A methionine on a helix of the target, a Tir chaperone family protein, lies between a β-strand and a loop bearing an aspartate, within the site addressed here by an 88-residue helical minibinder. All structures and outcomes described below are predictions from a structural model, plausible but untested by experiment.

Target sequence: MEWSIVKAYQQTVSEWLSLAGEQQGVALSLGSDGHCCVPFGQDGECLIEVPDNDELQACYLYIPLLRLPDDAASQLQLTRSALELNMFGLVTGGSQISLDSRSNHLVLTFSSLIEMLDSTLFMQTLGEFLDLGVTLQAQLQSVLAQQKSPSQPSPLSGVIIPC

Starting binder sequence: SKALAARRLLMYALTQMAIIIGKDDEEAKRELKAFLKKAQSLTAEQIAEEGIKLFEEIKERFKGNPEKFAAMQATIEGFKTSTKRLLQ

Modelled complex:
């Protein structure tokens, strides 16, 4: 019954999530797949993942920031903006903006070794990560809104006299 | 606040250092964790200065491992750059 075996470090993070949920009146825990979806703000969700990996016992946080538009020029501008935000870590606060090419999203990511955390640091980190996610969603939406497609010439429907 | 931002920068750099260390020096990882807890009561200036000093000391323990030494040096330079911009 392999799905009934929970690793100690997964149980530890699940307990930290339960404590965080109690403070907000929400039941939170890791599922049997090592995932938890944490709602925040009005429409946001943060994925928390603790993989079953004894060789690297890490906790991962993910917030989808923006689905990239299909237009190549807008994608380039937005991905460049994301790289600039990453460059110094000051704006991202030790988190990173990554591209999930399968869903075509810019995603805010954070990871830490579970052994470097305790319940207080985990809950503080999670709260700050959620706040950063809101900020970056707004900033990237502003970049997207400022992008204008190059004006395409109106099709000229002028009259041409056929010869 | 600047102290909060410095602790976030520290957490990132410290995590990278711990990953590079791996299983090679468990004492160094304990020193990193102890500093992370201490940093909750430090100013941003203290976090930057003391964090750089600790990371440099740990890096010097890895002179015999050029790949890990170089990775640690890159991590330290990133931390220096980020904290310098934070403190202006």
């Amino acid at each position: 019954m392999e799905w009934s075996i929970v690793k100690a470090y997964q149980q530890t993070v699940s307990e930290w999530l339960s404590l965080a949920g109690e403070q907000q009146g929400v039941a939170l825990s890791l599922g049997s797949d090592g995932h938890c979806c944490v709602p925040f703000g009005q429409d946001g969700e943060c994925l928390i993942e603790v993989p079953d990996n004894d060789e690297l016992q890490a906790c991962y946080l993910y917030i989808p920031l923006l689905r990239l538009p299909d237009d190549a020029a807008s994608q380039l501008q937005l991905t460049r903006s994301a790289l600039e935000l990453n460059m110094f870590g000051l704006v991202t606060g030790g988190s990173q903006i990554s591209l999930d090419s399968r869903s075509n999203h810019l995603v805010l990511t954070f990871s830490s070794l579970i052994e470097m955390l305790d319940s207080t640091l985990f809950m503080q980190t999670l709260g700050e990560f959620l706040d950063l996610g809101v900020t970056l969603q707004a900033q990237l939406q502003s970049v997207l809104a400022q992008q204008k497609s190059p004006s395409q010439p109106s099709p000229l429907s002028g009259v041409i006299i056929p010869c | 606040s600047k102290a909060l931002a410095a602790r976030r920068l520290l957490m990132y750099a410290l995590t990278q250092m711990a990953i590079i260390i791996g299983k090679d020096d468990e004492e160094a990882k304990r020193e990193l964790k102890a500093f992370l807890k201490k940093a909750q009561s430090l100013t941003a200036e203290q976090i930057a200065e003391e964090g750089i000093k600790l990371f440099e000391e740990i890096k010097e323990r890895f002179k015999g491992n050029p790949e890990k030494f170089a990775a640690m040096q890159a991590t330290i330079e990133g931390f220096k750059t980020s904290t310098k911009r934070l403190l202006q």

In the starting design, binder helix 1 runs across the target's Gly93, Gly94, Phe110, Ser112 and Leu113, and meets that methionine, Met116, through Leu14 and Ala18. Helix 2 presents lysines to the target's Glu115 and Asp118, while helix 4 rests against its Phe88 and Leu90. Mutations always refer to the binder. Each candidate is built on and compared with the baseline, the best design up to that point.

Carrying A5I, the binder is predicted to attach to the target more firmly. Ala5, in helix 1, has no consistent partner, whereas isoleucine just reaches the target's Leu90. The added hydrophobic surface may account for the gain, although the contact is light and binder Arg8 loses its hydrogen bonds to the target's Ser95 and Gly93 backbone. A5I enters the baseline.

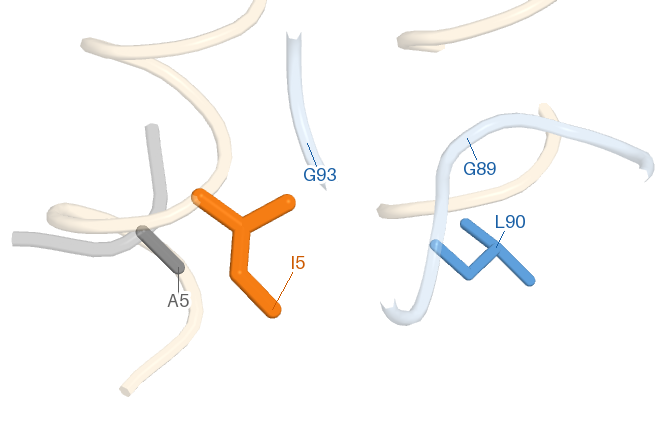
A5I, with the old side chain in gray, the new one in orange, and target residues Gly89, Leu90 and Gly93 in blue. Only one of the repeated predictions is pictured each time, with dashes for its possible hydrogen bonds; a bond that most other predictions lack is treated as absent in the text.

K37L probably leaves the binder holding the target less tightly. Lys37, in helix 2, forms a salt bridge with the target's Asp118, which leucine exchanges for a nonpolar contact with target Leu121. That contact apparently does not repay the loss of the charge pair, and Lys37 is retained.

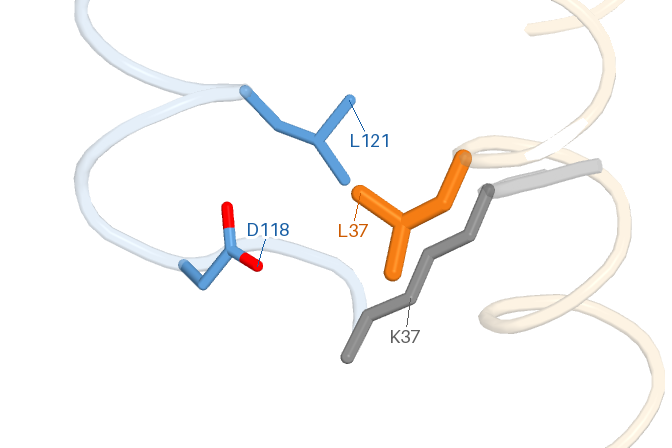
K37L beside target residues Asp118 and Leu121.

The L32I form is expected to grip the target far less tightly. Both isomers only graze the target's Met116 from helix 2, but in the mutant, binder Leu14 loses its own contact with that methionine. A β-branched side chain may fit this helix poorly and shift the packing against helix 1, so the effect could be indirect. The baseline keeps Leu32.

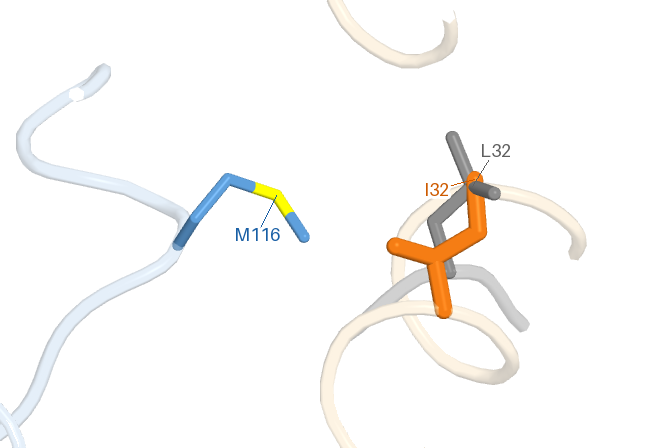
L32I near target residue Met116.

Swapping in K29S is predicted to give a much weaker binder. Lys29, in helix 2, lies against the target's Glu115 and forms a salt bridge with it, which a short, neutral serine cannot do. The lysine may also offset binder Glu26, whose negative charge is close to the same glutamate. The mutant cannot be placed reliably on the target, so its contacts are unknown and this explanation is tentative. Lys29 stays.

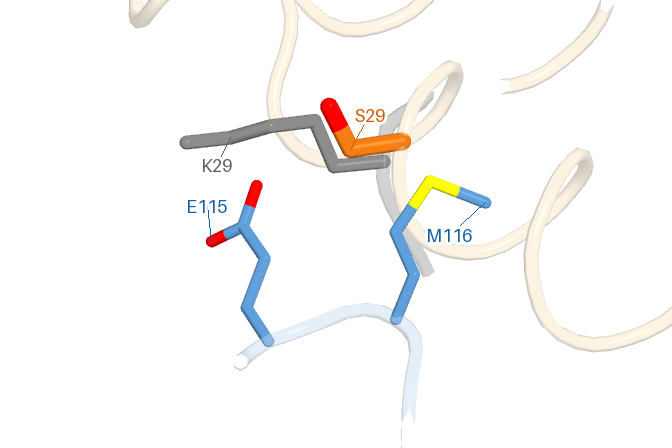
K29S with target residues Glu115 and Met116.

The computed binding outcome for R8G is a gain. In the baseline, Arg8 of helix 1 leans on the target's Gly93. With glycine in its place, the binder backbone hydrogen-bonds directly to the backbone of target Gly94. Glycine usually costs helix stability, but here removing the side chain plausibly lets the helix sit closer to this glycine-rich loop. R8G is carried forward.

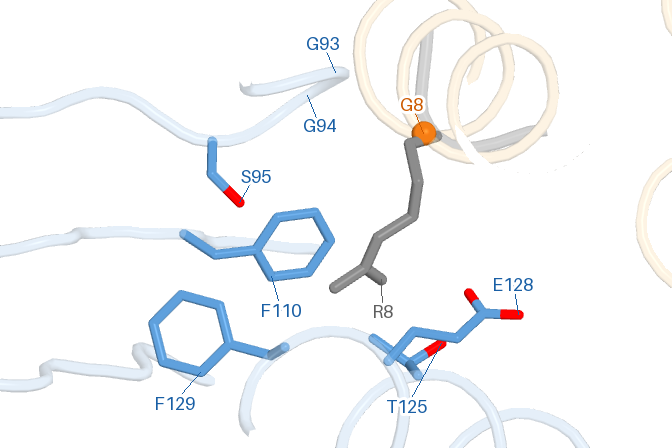
R8G among target residues including Gly93, Gly94, Ser95 and Glu128.

By the model's reckoning, the I19A variant is a weaker binder than the baseline. Ile19, in helix 1, nestles against the target's Leu56 and Leu113, while alanine keeps only a marginal contact with Leu113. These leucines seem to need a nonpolar partner long enough to reach them, and Ile19 is kept.

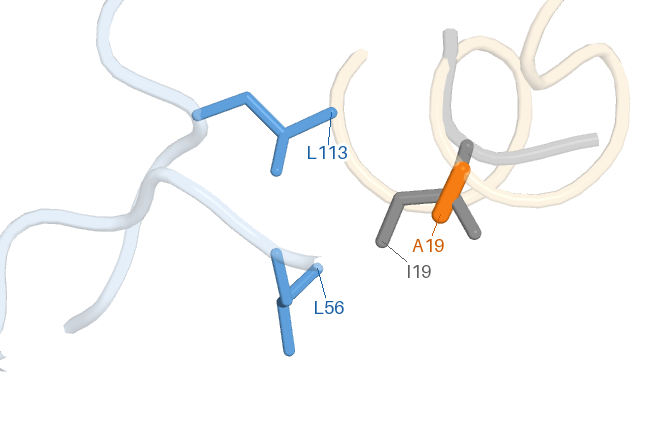
I19A with target residues Leu56 and Leu113.

With T15N, the binder is expected to attach more firmly. Thr15, in helix 1, simply rests on the target's Ser112. Asparagine preserves that contact and adds hydrogen bonds to Ser112 and to the backbone of target Leu113. Its amide, both a donor and an acceptor, appears well matched to the polar groups of this strand, even though binder Ile19 no longer reaches target Leu56. T15N joins the baseline.

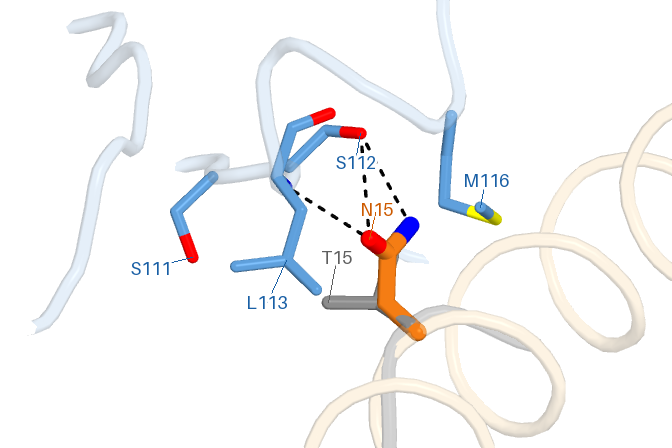
T15N alongside target residues Ser111, Ser112, Leu113 and Met116.

L4K probably leaves the binder holding the target about as tightly as before. Leucine and lysine both lie against the target's Glu128 from helix 1, and lysine adds a salt bridge to target Asp131. The new pair brings no evident benefit, perhaps because water competes effectively for both charges. Leu4 remains.

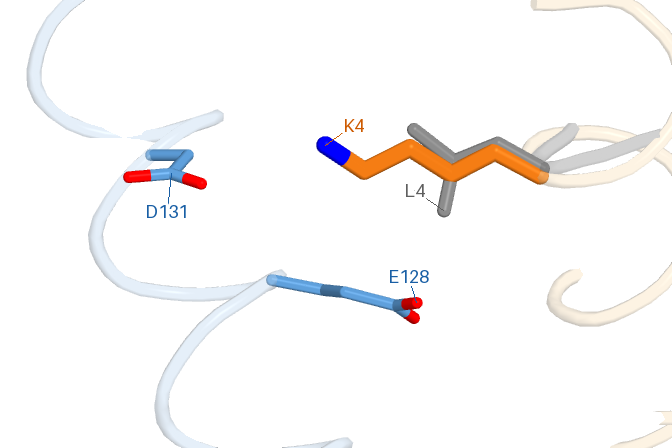
L4K near target residues Glu128 and Asp131.

The R7Y form is modelled as gripping the target with much the same strength. Arg7, in helix 1, makes a salt bridge with the target's Glu128, whereas tyrosine contacts target Leu121 instead. An ionic interaction seems to be traded for a nonpolar one of similar worth, and the baseline is unchanged.

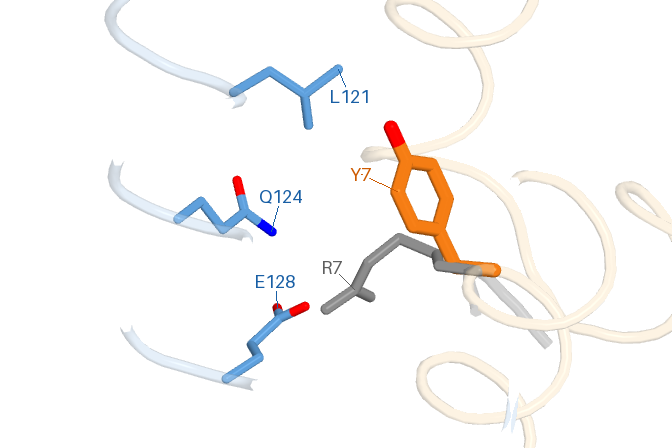
R7Y with target residues Leu121, Gln124 and Glu128.

Introducing Y12Q is predicted to give a roughly equivalent binder. In the current baseline, Tyr12 of helix 1 only brushes the target's Gly94 and Gln96. Glutamine settles against Gly94 and hydrogen-bonds to its backbone, but the cost of ordering and desolvating a flexible amide may cancel that advantage. Tyr12 is retained.

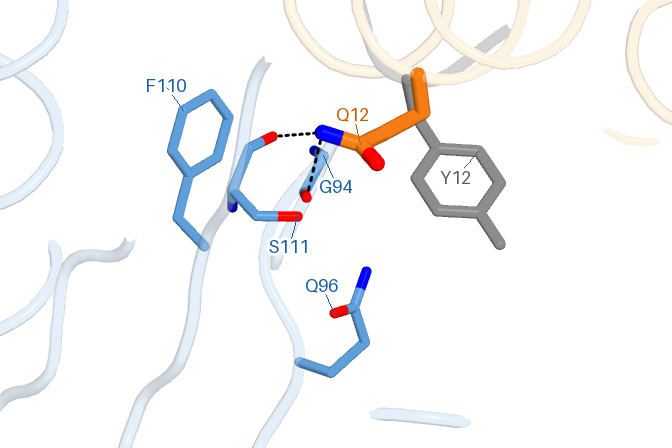
Y12Q with target residues Gly94, Gln96, Phe110 and Ser111.

For I5W, the binding prediction is a loss. Tryptophan contacts the target's Leu90, as Ile5 now does, but the backbone hydrogen bond between binder Gly8 and target Gly94 disappears. Binder Leu9 and Thr81 also part from target Gly93 and Phe88, respectively. The bulky indole probably props the interface open, which suggests that alanine is too small here and tryptophan too large. Ile5 stays.

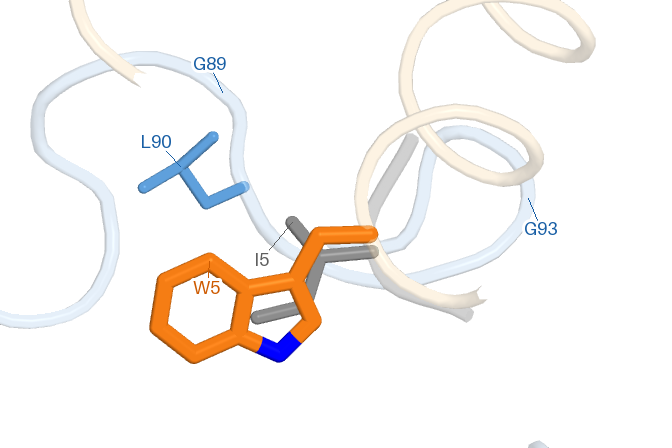
I5W beside target residues Gly89, Leu90 and Gly93.

The model rates the L14V/R85K variant a stronger binder than the baseline. Val14 in helix 1 meets the target's Met116 just as leucine does, and Lys85 in helix 4 keeps arginine's contacts with target Phe88 and Leu90. Both mutations trim a side chain while preserving its character. The unchanged contacts do not explain the gain, and neither mutation is tested alone, so both are carried forward without separate credit.

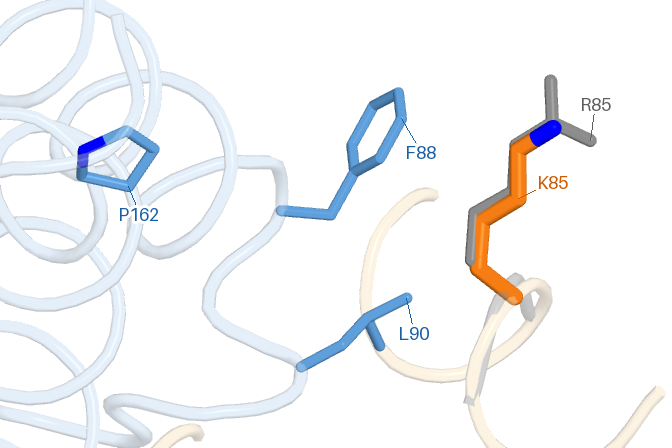
R85K with target residues Phe88, Leu90 and Pro162.

Bearing R30K, the binder is predicted to attach with about equal firmness. Neither arginine nor lysine at this helix 2 position engages the target consistently. A neutral result is reasonable for an exchange that conserves charge outside the interface, and Arg30 remains.

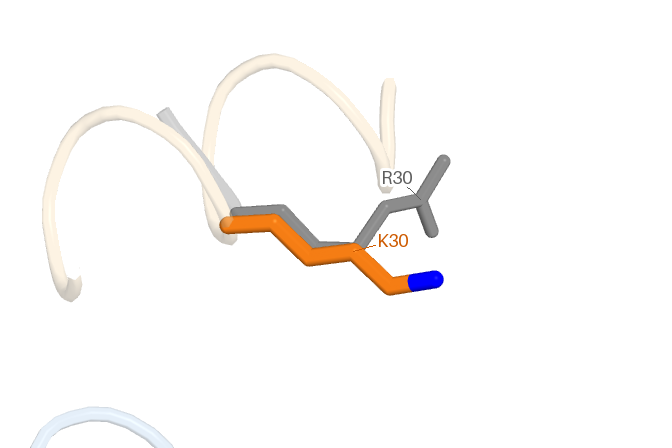
R30K, with no target residue near enough to be shown.

A18L probably leaves the binder bound far less tightly. Ala18, in helix 1, sits against the target's Met116. Leucine also reaches target Leu113, and binder Met11, Asn15 and Leu36 gain contacts with Met116. However, binder Lys29 and Lys33 no longer lie against target Glu115 and Met116, respectively. Although binder Glu26 is relieved of its proximity to Glu115, the extra bulk seems to disturb the seating of helix 2. Ala18 is kept.

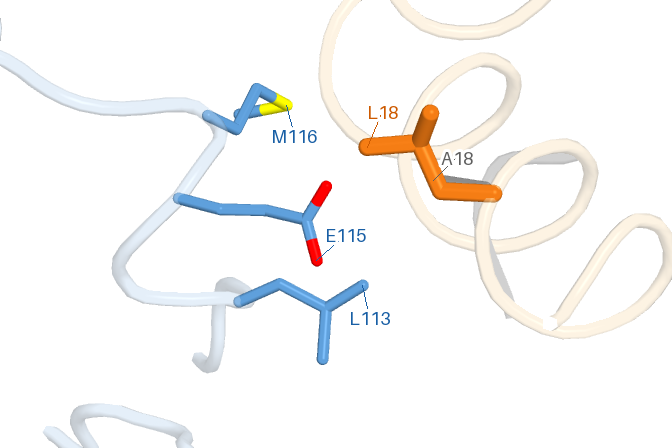
A18L with target residues Leu113, Glu115 and Met116.

The A18M/Q40W form has a much looser predicted grip on the target. Met18 keeps alanine's contact with target Met116. In helix 2, Trp40 hydrogen-bonds to the target's Gln124, as Gln40 does, and also spreads over Leu121, Gln124 and Glu128. Binder Ile5 gains a contact with target Val91, and binder Met11 with target Met116 and Thr125, but Asn15 loses its hydrogen bond to target Ser112. Crowding at position 18 would agree with the A18L result, though Trp40 may contribute. Neither mutation is adopted.

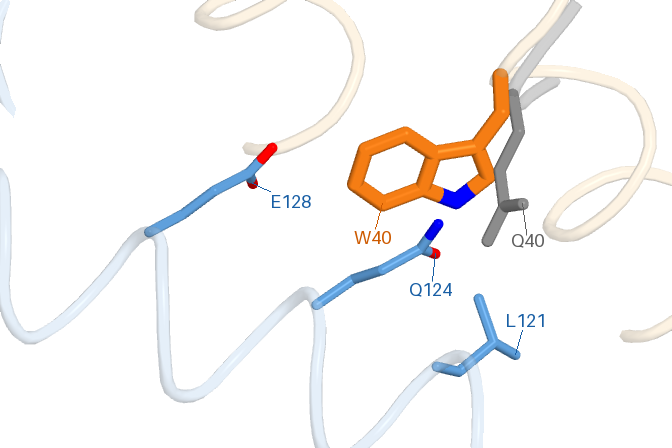
Q40W with target residues Leu121, Gln124 and Glu128.

Swapping in L4K/A18L is expected to yield a weaker binder. Lys4 keeps leucine's contact with the target's Glu128, this time without a salt bridge to Asp131. Leu18 again touches target Leu113 and Met116, and binder Met11 gains contacts, while binder Lys33 loses both its hold on Met116 and its hydrogen bond to the backbone of target Leu117. Given the single mutants, A18L is the likelier cause, though the contacts do not clearly show why the pair suffers less than A18L alone. The baseline stands.

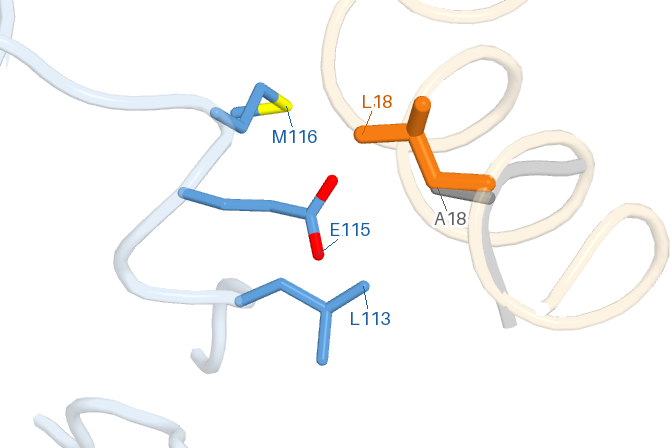
A18L in the L4K/A18L candidate, with target residues Leu113, Glu115 and Met116.

The computed effect of A18I on binding is a large loss. Isoleucine adds the target's Leu113 to alanine's contact with Met116, and binder Met11 and Asn15 gain contacts. Meanwhile, binder Ile19 comes away from Leu113, and binder Lys29 no longer rests against target Glu115. As with leucine, a larger residue appears to make its contacts at the expense of its neighbours. Ala18 is retained.

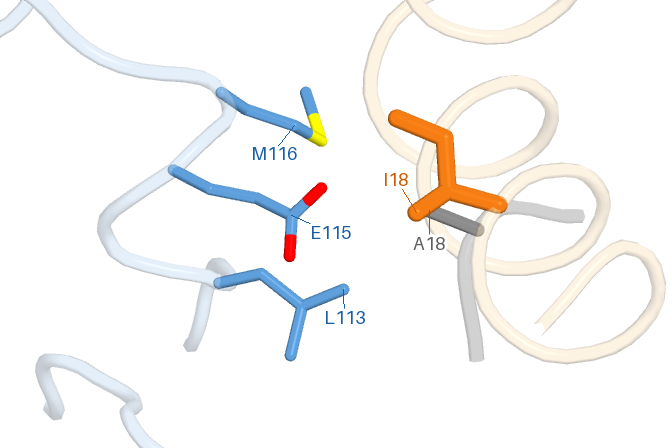
A18I with target residues Leu113, Glu115 and Met116.

The best design overall is A5I/R8G/L14V/T15N/R85K. It is predicted to bind far better than the starting design, and its interface is modelled with confidence.

Final binder sequence: SKALIARGLLMYAVNQMAIIIGKDDEEAKRELKAFLKKAQSLTAEQIAEEGIKLFEEIKERFKGNPEKFAAMQATIEGFKTSTKKLLQ

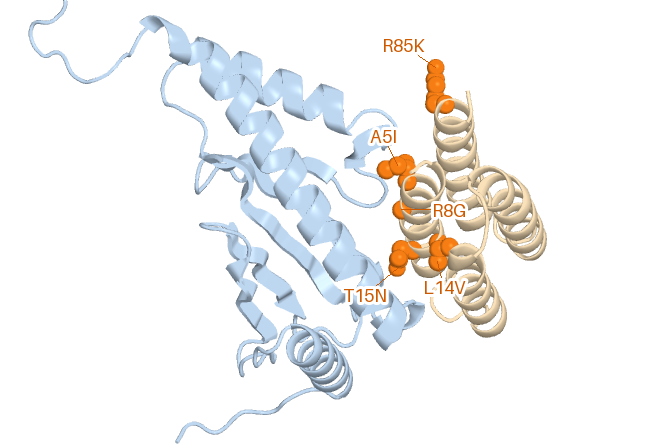
The final complex, with the target in pale blue, the binder in pale orange, and the side chains that differ from the start as orange spheres.

Against this target, the predictions favor a closely fitted helix 1. Binder position 5 suits a medium-sized hydrophobic residue against target Leu90, position 8 a glycine that permits backbone bonding to target Gly94, and position 15 an asparagine that bonds to the target strand at Ser112 and Leu113. Position 18 is best kept as small as alanine beside target Met116, whereas position 19 needs a longer nonpolar side chain for target Leu113. Valine at 14 and lysine at 85 are favored as a pair, the former on the target's Met116 and the latter on its Phe88 and Leu90.

On helix 2, the predictions favor lysines at 29 and 37, opposite the target's Glu115 and Asp118, and leucine over isoleucine at 32. Binder positions 4, 7, 12 and 30 tolerate the single mutations examined. The changes to avoid are removing either of those lysines, shortening Ile19, enlarging Ala18 and placing tryptophan at position 5. Added bulk can create new contacts and still weaken predicted binding, apparently by displacing those already in place.